# Shaping a nanobody against a bacterial ferredoxin-type protein

Our target is a 2Fe-2S ferredoxin-type domain-containing protein from Bacteriovoracales. The site we care about combines helices and loops, with charged, polar and hydrophobic side chains close together.

Here is the target: MWQIKVKGLASGKVWTFGIQSDQLRTDILSFLRAQGLPIASSCSGKGQCEKCVFNESNLSCREWVKNWVGKEITFTYL

And here is our starting binder, a nanobody of 113 residues: EVQLVESGGGVVQPGGSLRLSCVASRIGYRLNAIAWYRQTPGNQRDWLATITTYGMTEYADSVKGRFTVSRDNAKNTVYLQMNSLRPEDTALYYCRDILKGYWGQGTLVTVSS

Structure prediction before any mutation:
Amino acid sequence: MWQIKVKGLASGKVWTFGIQSDQLRTDILSFLRAQGLPIASSCSGKGQCEKCVFNESNLSCREWVKNWVGKEITFTYL
Amino acid sequence: EVQLVESGGGVVQPGGSLRLSCVASRIGYRLNAIAWYRQTPGNQRDWLATITTYGMTEYADSVKGRFTVSRDNAKNTVYLQMNSLRPEDTALYYCRDILKGYWGQGTLVTVSS
Repeated sequence: MWQIKVKGLASGKVWTFGIQSDQLRTDILSFLRAQGLPIASSCSGKGQCEKCVFNESNLSCREWVKNWVGKEITFTYL
Repeated sequence: EVQLVESGGGVVQPGGSLRLSCVASRIGYRLNAIAWYRQTPGNQRDWLATITTYGMTEYADSVKGRFTVSRDNAKNTVYLQMNSLRPEDTALYYCRDILKGYWGQGTLVTVSS
């Protein structure tokens, strides 16, 4: 139904995760960590954590899952 | 195995305020993203508000401007501040951990003169 595609540039790996309706209403970082991805948990604000930024400038702890459904997000260090 | 526990419900007059609290039953369980819902008899639970693990908030249109969700991570507690209460806000209020799917048993809010 709802899905998000994740690409890791360091690993070259691609993941696709299904999203349940309640999960639309949380942040990208928490959602992906709950899926088991080893993304840095110390995201505390803009520009502080390069490992939790996706698509060059989006802080995963500040982005809603619902806004990225059906899109590809890319983590440089993943 | 983990239950969320809501508290703070009660009877208030129209225009009044209440603050609900949401905690975990298990010692050591850290609350994640929490959503508040309410339910009236014979109806599905309606989503009201969410606060993410990192403090982002979102509200249903029906409560925006009147309800505020917040968290105190030191106390491992999420709150729902309800202001300008109306009779249609009468319901059983639940919190839910939306990453793990855990629910509470609910706390009753009655808005009546």

We number sequentially along each chain, without an antibody numbering scheme. Every complex is a computer model, and every outcome is predicted from those models rather than measured.

At the outset, the binder's CDR2 loop lies against target D27, L29, C61 and W64, while CDR3 meets target D22, R25, T26 and S30. Each candidate is made from, and compared with, the best design so far, which we call the parent sequence.

## 1. E58->D and L99->I

We begin with E58->D in CDR2 and L99->I in CDR3, and the candidate is predicted to bind more tightly. The shorter acid still rests on target W64 and forms a salt bridge with K66. Isoleucine, like leucine, lies against target T26 and S30. Binder T50 loses contact with target R25, so the contacts offer no clear reason for the gain. We carry both substitutions forward, unable to credit either alone.

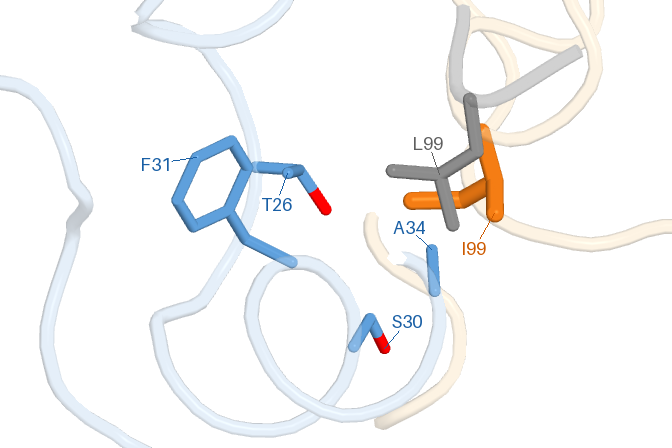
L99->I, with the old side chain gray, the new one orange, and target T26, S30, F31 and A34 blue. Here and below, any dashes link polar atoms that lie close in one sampled model; some don't hold up in repeat predictions, and the text doesn't count them.

## 2. Y54->F

Now take Y54->F in CDR2, which is predicted to be tolerated, with no real change. Either ring sits against target D27, L29 and C61, suggesting that the tyrosine hydroxyl adds little. We keep the parent sequence.

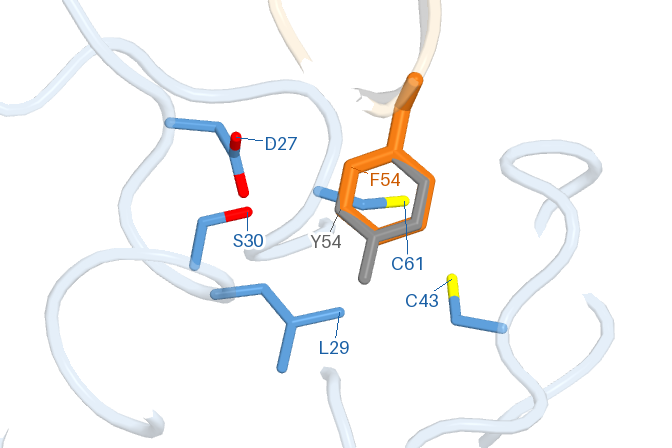
Y54->F beside target D27, L29 and C61.

## 3. Y54->P and I98->P

With Y54->P in CDR2 and I98->P in CDR3, the nanobody is predicted to bind more weakly. Position 54 keeps target C61 but loses D27 and L29, while position 98 trades target R25 for D22. Proline has little reach and constrains the backbone, which could hurt either loop. We take neither substitution.

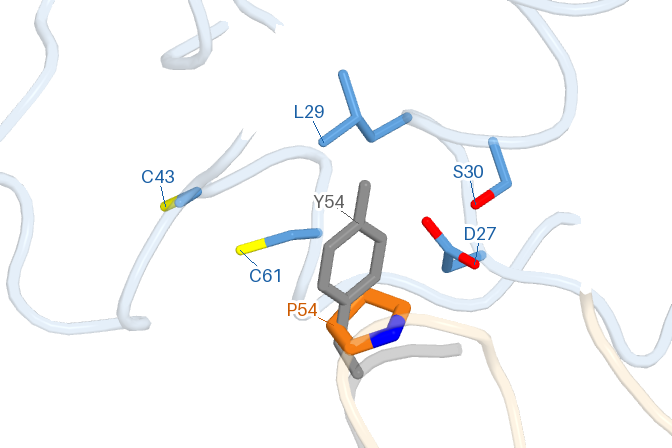
Y54->P near target D27, L29 and C61.

## 4. A33->S and T53->K

Next come A33->S in CDR1 and T53->K in CDR2, a pair predicted to be advantageous. Alanine only grazes target T26, whereas serine's hydroxyl makes a hydrogen bond to it. At position 53, threonine brushes target D27 and S30, and lysine just S30. The new bond is a plausible explanation, though we cannot separate the two effects. Both substitutions enter the parent sequence.

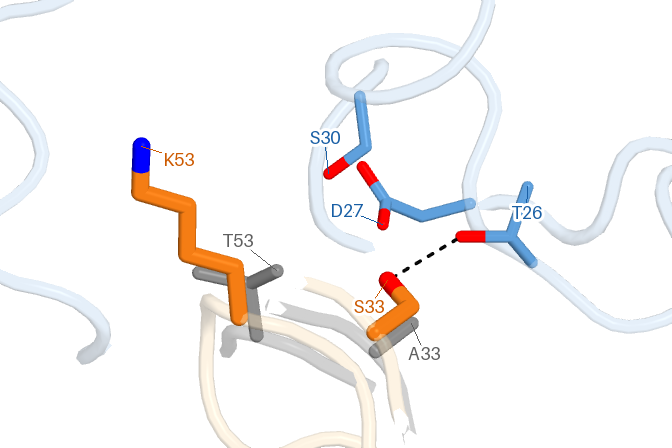
A33->S and T53->K with target T26, D27 and S30.

## 5. T52->K and G55->D

Combining T52->K and G55->D in CDR2 is predicted to be severely damaging. In the parent sequence, T52 nestles against target T26, D27 and W64, and G55 has no lasting contact. The candidate cannot be placed reliably on the target. Lysine may be too long, or the loop may need glycine's flexibility, but those are guesses. We discard the pair.

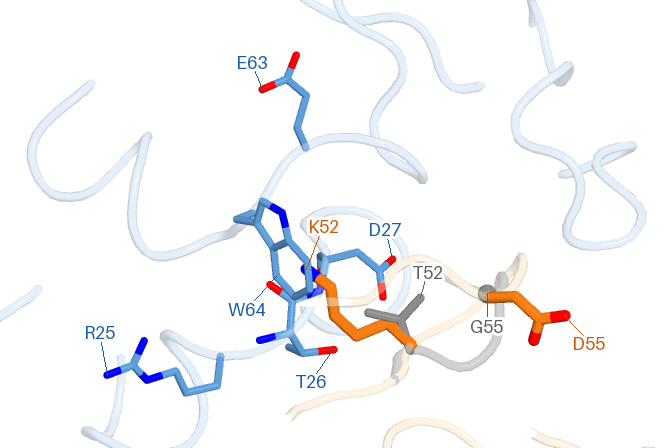
T52->K and G55->D, laid onto the earlier design's pose, near target T26, D27 and W64.

## 6. N32->E

What about N32->E in CDR1? Predicted binding is essentially unchanged. Neither side chain engages the target consistently, so the added charge presumably finds no partner. N32 stays.

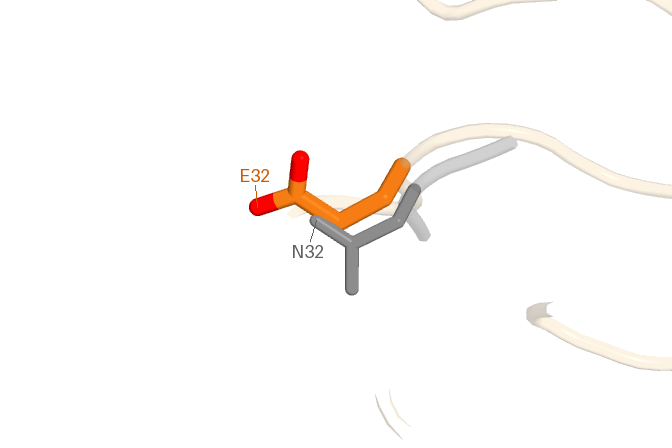
N32->E, with no target residue near enough to draw.

## 7. Y54->F

We return to Y54->F, now alongside binder S33 and K53, and it is again predicted to be tolerated without benefit. Phenylalanine preserves the contacts with target D27, L29 and C61, so the hydroxyl looks dispensable here too. The parent sequence retains tyrosine.

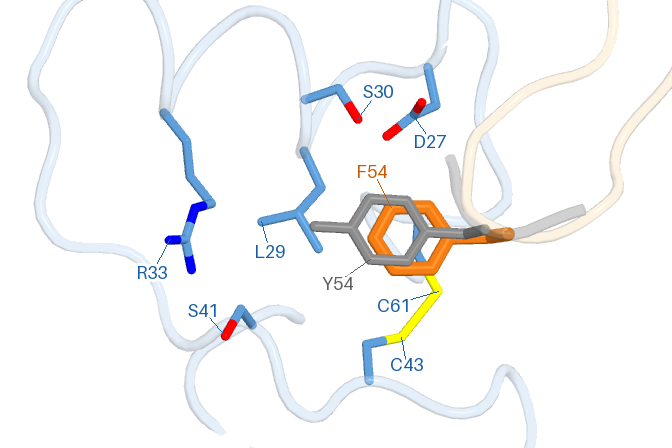
Y54->F among target D27, L29, S30, C43 and C61.

## 8. Y54->P and M56->V

The CDR2 pair Y54->P and M56->V gives a candidate predicted to bind far more weakly. Proline gives up the ring's packing and merely skims target G45 and C61. Methionine stretches across target D27, R62, E63 and W64, but valine reaches only W64. Shortening both side chains probably uncovers too much of this surface, and we keep neither.

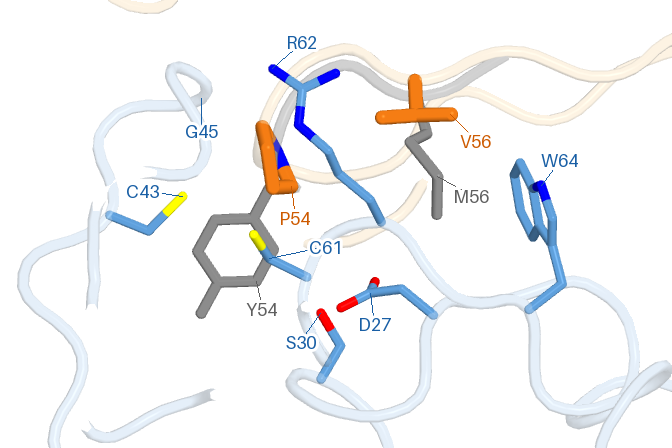
Y54->P and M56->V opposite target D27, C61, R62 and W64.

## 9. I98->D

Over in CDR3, I98->D is predicted to make little difference. Isoleucine leans on target R25 and T26, while aspartate has only glancing contact with D22, Q23 and T26. Binder S33 also loses its hydrogen bond to target T26. New packing between binder R96 and target D22 may compensate, but the contacts do not fully explain this tolerance. We stay with I98.

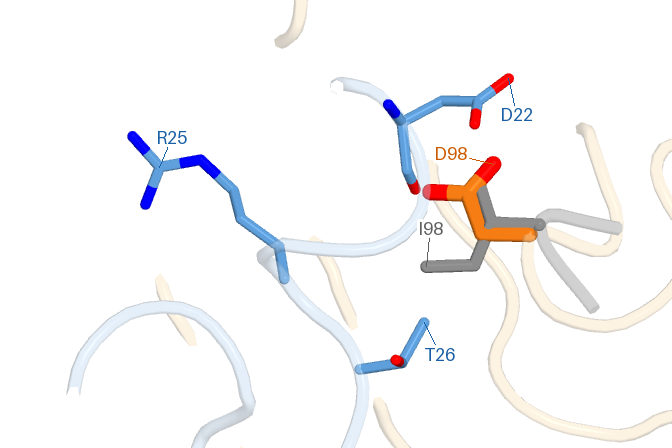
I98->D next to target D22, R25 and T26.

## 10. S33->T and Y54->R

Putting S33->T in CDR1 together with Y54->R in CDR2 is predicted to be tolerated, with no net gain. Threonine keeps the hydrogen bond to target T26 and adds packing there. Arginine holds on to target C61, loses D27 and L29, and approaches the like charge of target R62. Gains and losses may cancel. The parent sequence stands.

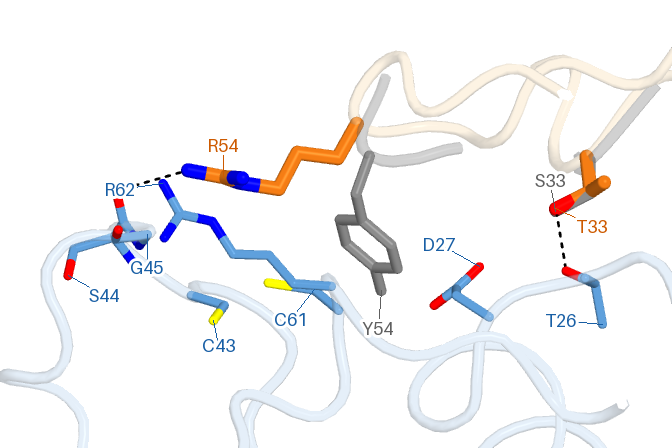
S33->T and Y54->R with target T26, D27, C61 and R62.

## 11. Y54->R and R96->I

Pair Y54->R with R96->I in CDR3, and the candidate is predicted to bind more weakly. R54 contacts target C61 and hydrogen-bonds to the target backbone at S41 and C43. Isoleucine at 96 forfeits the salt bridge to target D22, although framework residues Y37 and R45 pick up that acid. Because R54 is tolerated in the previous pair, suspicion falls on I96, without proof. Neither goes forward.

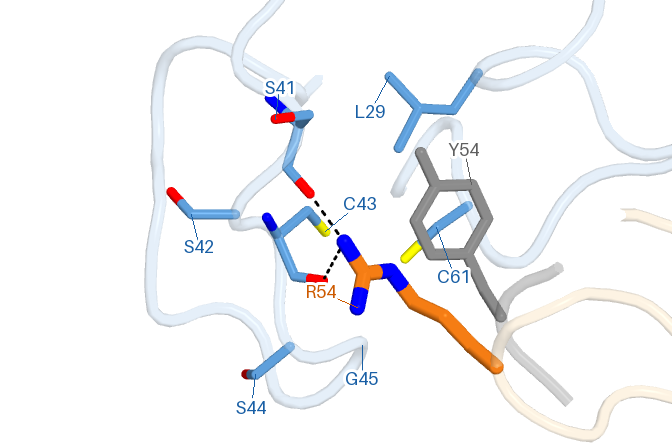
Y54->R near target S41, C43 and C61.

## 12. K53->D and I98->V

Here we have K53->D in CDR2 with I98->V in CDR3, a combination predicted to be damaging. Position 53 only brushes target S30 either way. Valine keeps target T26 but no longer reaches R25. Since aspartate at 98 also loses that contact and is tolerated, the charge reversal at 53 may contribute, perhaps by repelling target D27. We set both aside.

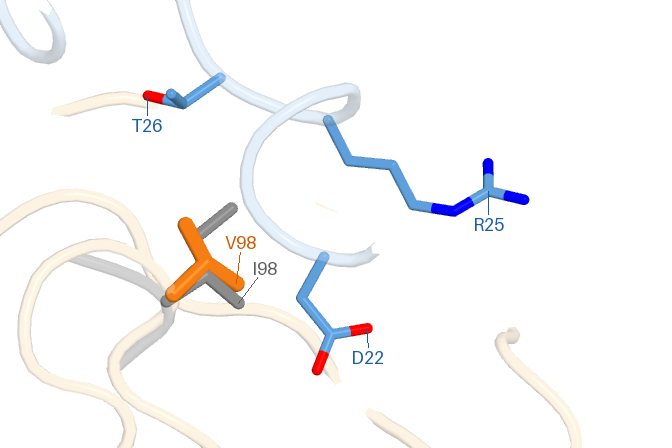
I98->V beside target D22, R25 and T26.

## 13. T50->M and K53->N

With T50->M and K53->N, both in CDR2, we get much weaker predicted binding. T50 touches target W64 and hydrogen-bonds to the backbone of target R25. Methionine lies against both but loses the bond, while position 53 still just grazes target S30. A small hydroxyl-bearing residue may therefore suit position 50, though this pair does not isolate it. The parent sequence is unchanged.

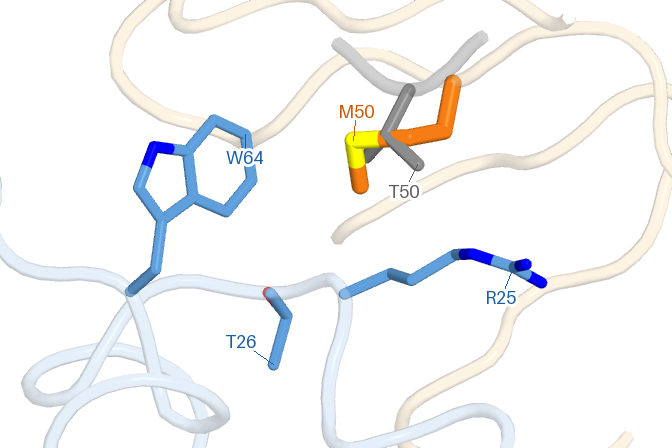
T50->M with target R25, T26 and W64.

## 14. T50->Y and D58->N

Staying in CDR2, the candidate with T50->Y and D58->N is predicted to bind more weakly. Tyrosine hydrogen-bonds to target D27 and S30. Asparagine takes over the bond to the target's R25 backbone but cannot form the K66 salt bridge. The binder shifts, and its Y54 comes away from target D27 and L29. The new hydrogen bonds apparently fail to repay what is disturbed, so we keep T50 and D58.

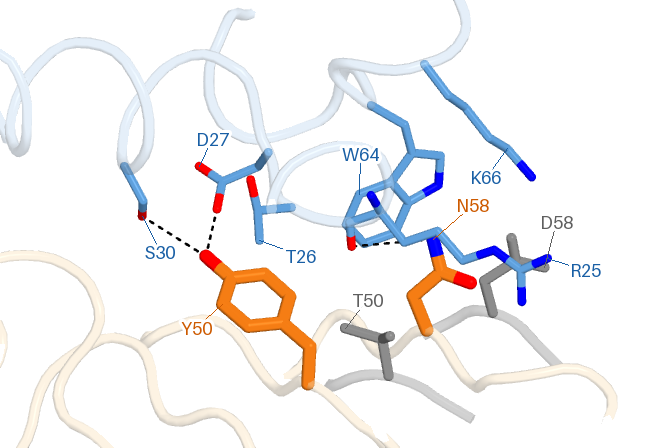
T50->Y and D58->N among target R25, D27, S30, W64 and K66.

## 15. Y54->G and D58->N

Now combine Y54->G with D58->N: this is predicted to be highly damaging. Glycine has no side chain to cover target D27, L29 and C61, and makes only faint contact with nearby loops. N58 stays on target W64 without the salt bridge to K66. Losing both packing and charge pairing likely explains the drop, and we reject the pair.

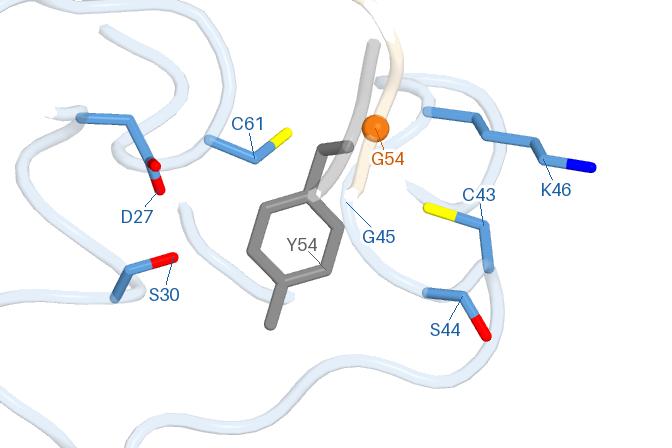
Y54->G near target D27, S44, G45 and C61.

## 16. R96->H

Back in CDR3, R96->H gives a nanobody predicted to bind more tightly. Arginine's salt bridge with target D22 becomes a hydrogen bond plus packing against the same residue. Nearby, binder I98 gains target Q23, while binder I99 loses target T26. The compact ring may fit against the acid better while still offering a polar partner. This substitution earns the credit alone and joins the parent sequence.

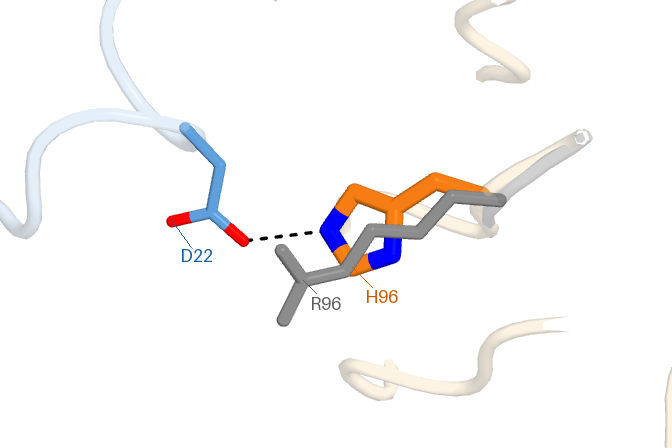
R96->H facing target D22.

## 17. S33->N and T52->N

Consider S33->N in CDR1 with T52->N in CDR2, a pair predicted to be damaging. N33 keeps the hydrogen bond to target T26 and adds D27 and S30. N52 bonds to target D27 and the C61 backbone but leaves W64. Meanwhile, binder Y54 and M56 both lose their packing against target D27. Burying amides means stripping away water, and that cost, with the lost packing, may outweigh the added bonds. We adopt neither.

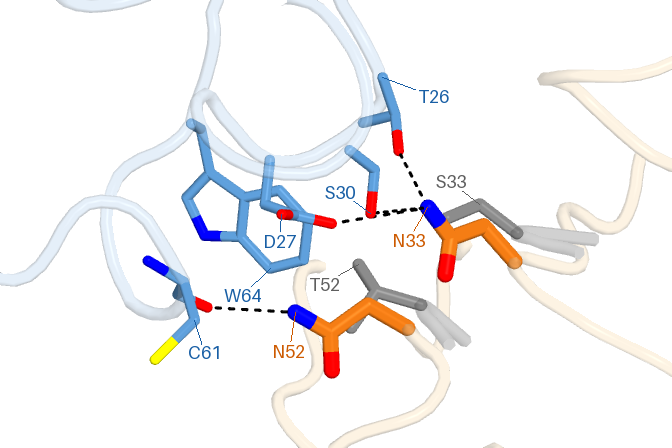
S33->N and T52->N with target T26, D27, S30, C61 and W64.

## 18. D58->Y

On its own, D58->Y in CDR2 is predicted to be severely damaging. Aspartate sits against target W64 and pairs with K66. With tyrosine, no dependable arrangement of the complex emerges, so we can only infer that lost charge, added bulk or both are responsible. D58 remains.

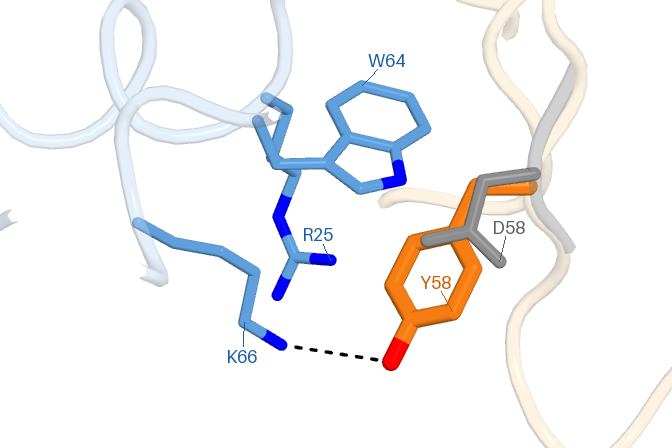
D58->Y near target R25, W64 and K66.

## 19. M56->Y and I98->G

With M56->Y in CDR2 and I98->G in CDR3, the candidate is predicted to bind much more weakly. Tyrosine keeps target R62 but exchanges D27 and W64 for G45 and C61, hydrogen-bonding to the G45 backbone. Glycine gives up isoleucine's packing against target Q23, R25 and T26, and binder S33 loses its bond to T26. Either substitution could be responsible, and we keep neither.

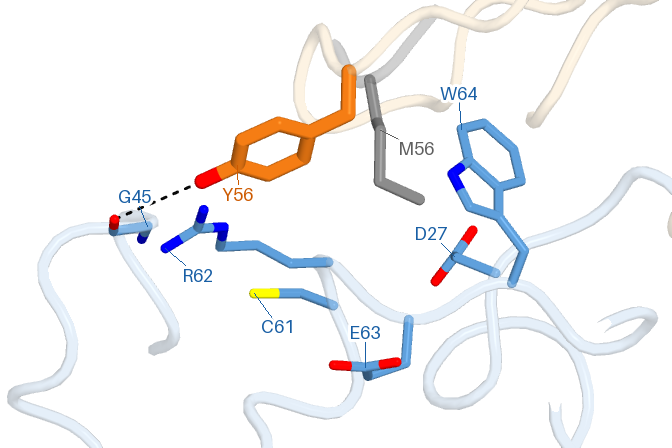
M56->Y among target D27, G45, C61, R62 and W64.

## What this target wants

Our best design is candidate 16, carrying A33->S, T53->K, E58->D, R96->H and L99->I. It is predicted to bind far more tightly than the start, and its interface is modelled with confidence.

Here is its sequence: EVQLVESGGGVVQPGGSLRLSCVASRIGYRLNSIAWYRQTPGNQRDWLATITKYGMTDYADSVKGRFTVSRDNAKNTVYLQMNSLRPEDTALYYCHDIIKGYWGQGTLVTVSS

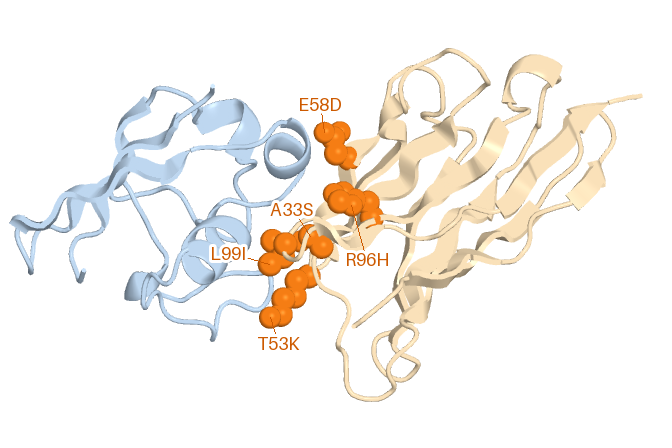
The whole final complex, with the target pale blue, the binder pale orange, and side chains that differ from the start as orange spheres.

So what should we take away? The predictions favor a broad CDR2 surface. At binder position 54, either tyrosine or phenylalanine covers target D27, L29 and C61, and arginine is tolerated in one pairing. Flexible methionine at 56 spans target D27, R62 and W64. Small threonines at 50 and 52 fit against target W64, and an acid at 58 meets target K66.

Around that core, the models favor a small hydroxyl-bearing residue at binder position 33 for target T26, and histidine at 96 for target D22. Isoleucines at 98 and 99 supply packing, although 98 also accepts aspartate. Binder K53 comes along with no demonstrated role of its own, and framework W47 rests on target R25.

The clearest predicted thing to avoid is tyrosine at binder position 58. Paired substitutions also caution against neutralizing that acid, placing proline or glycine at 54 or 98, enlarging 50 or 52, and replacing M56 with valine or tyrosine. Throughout, the predictions favor preserving CDR2's packing and salt bridge over adding hydrogen bonds at their expense.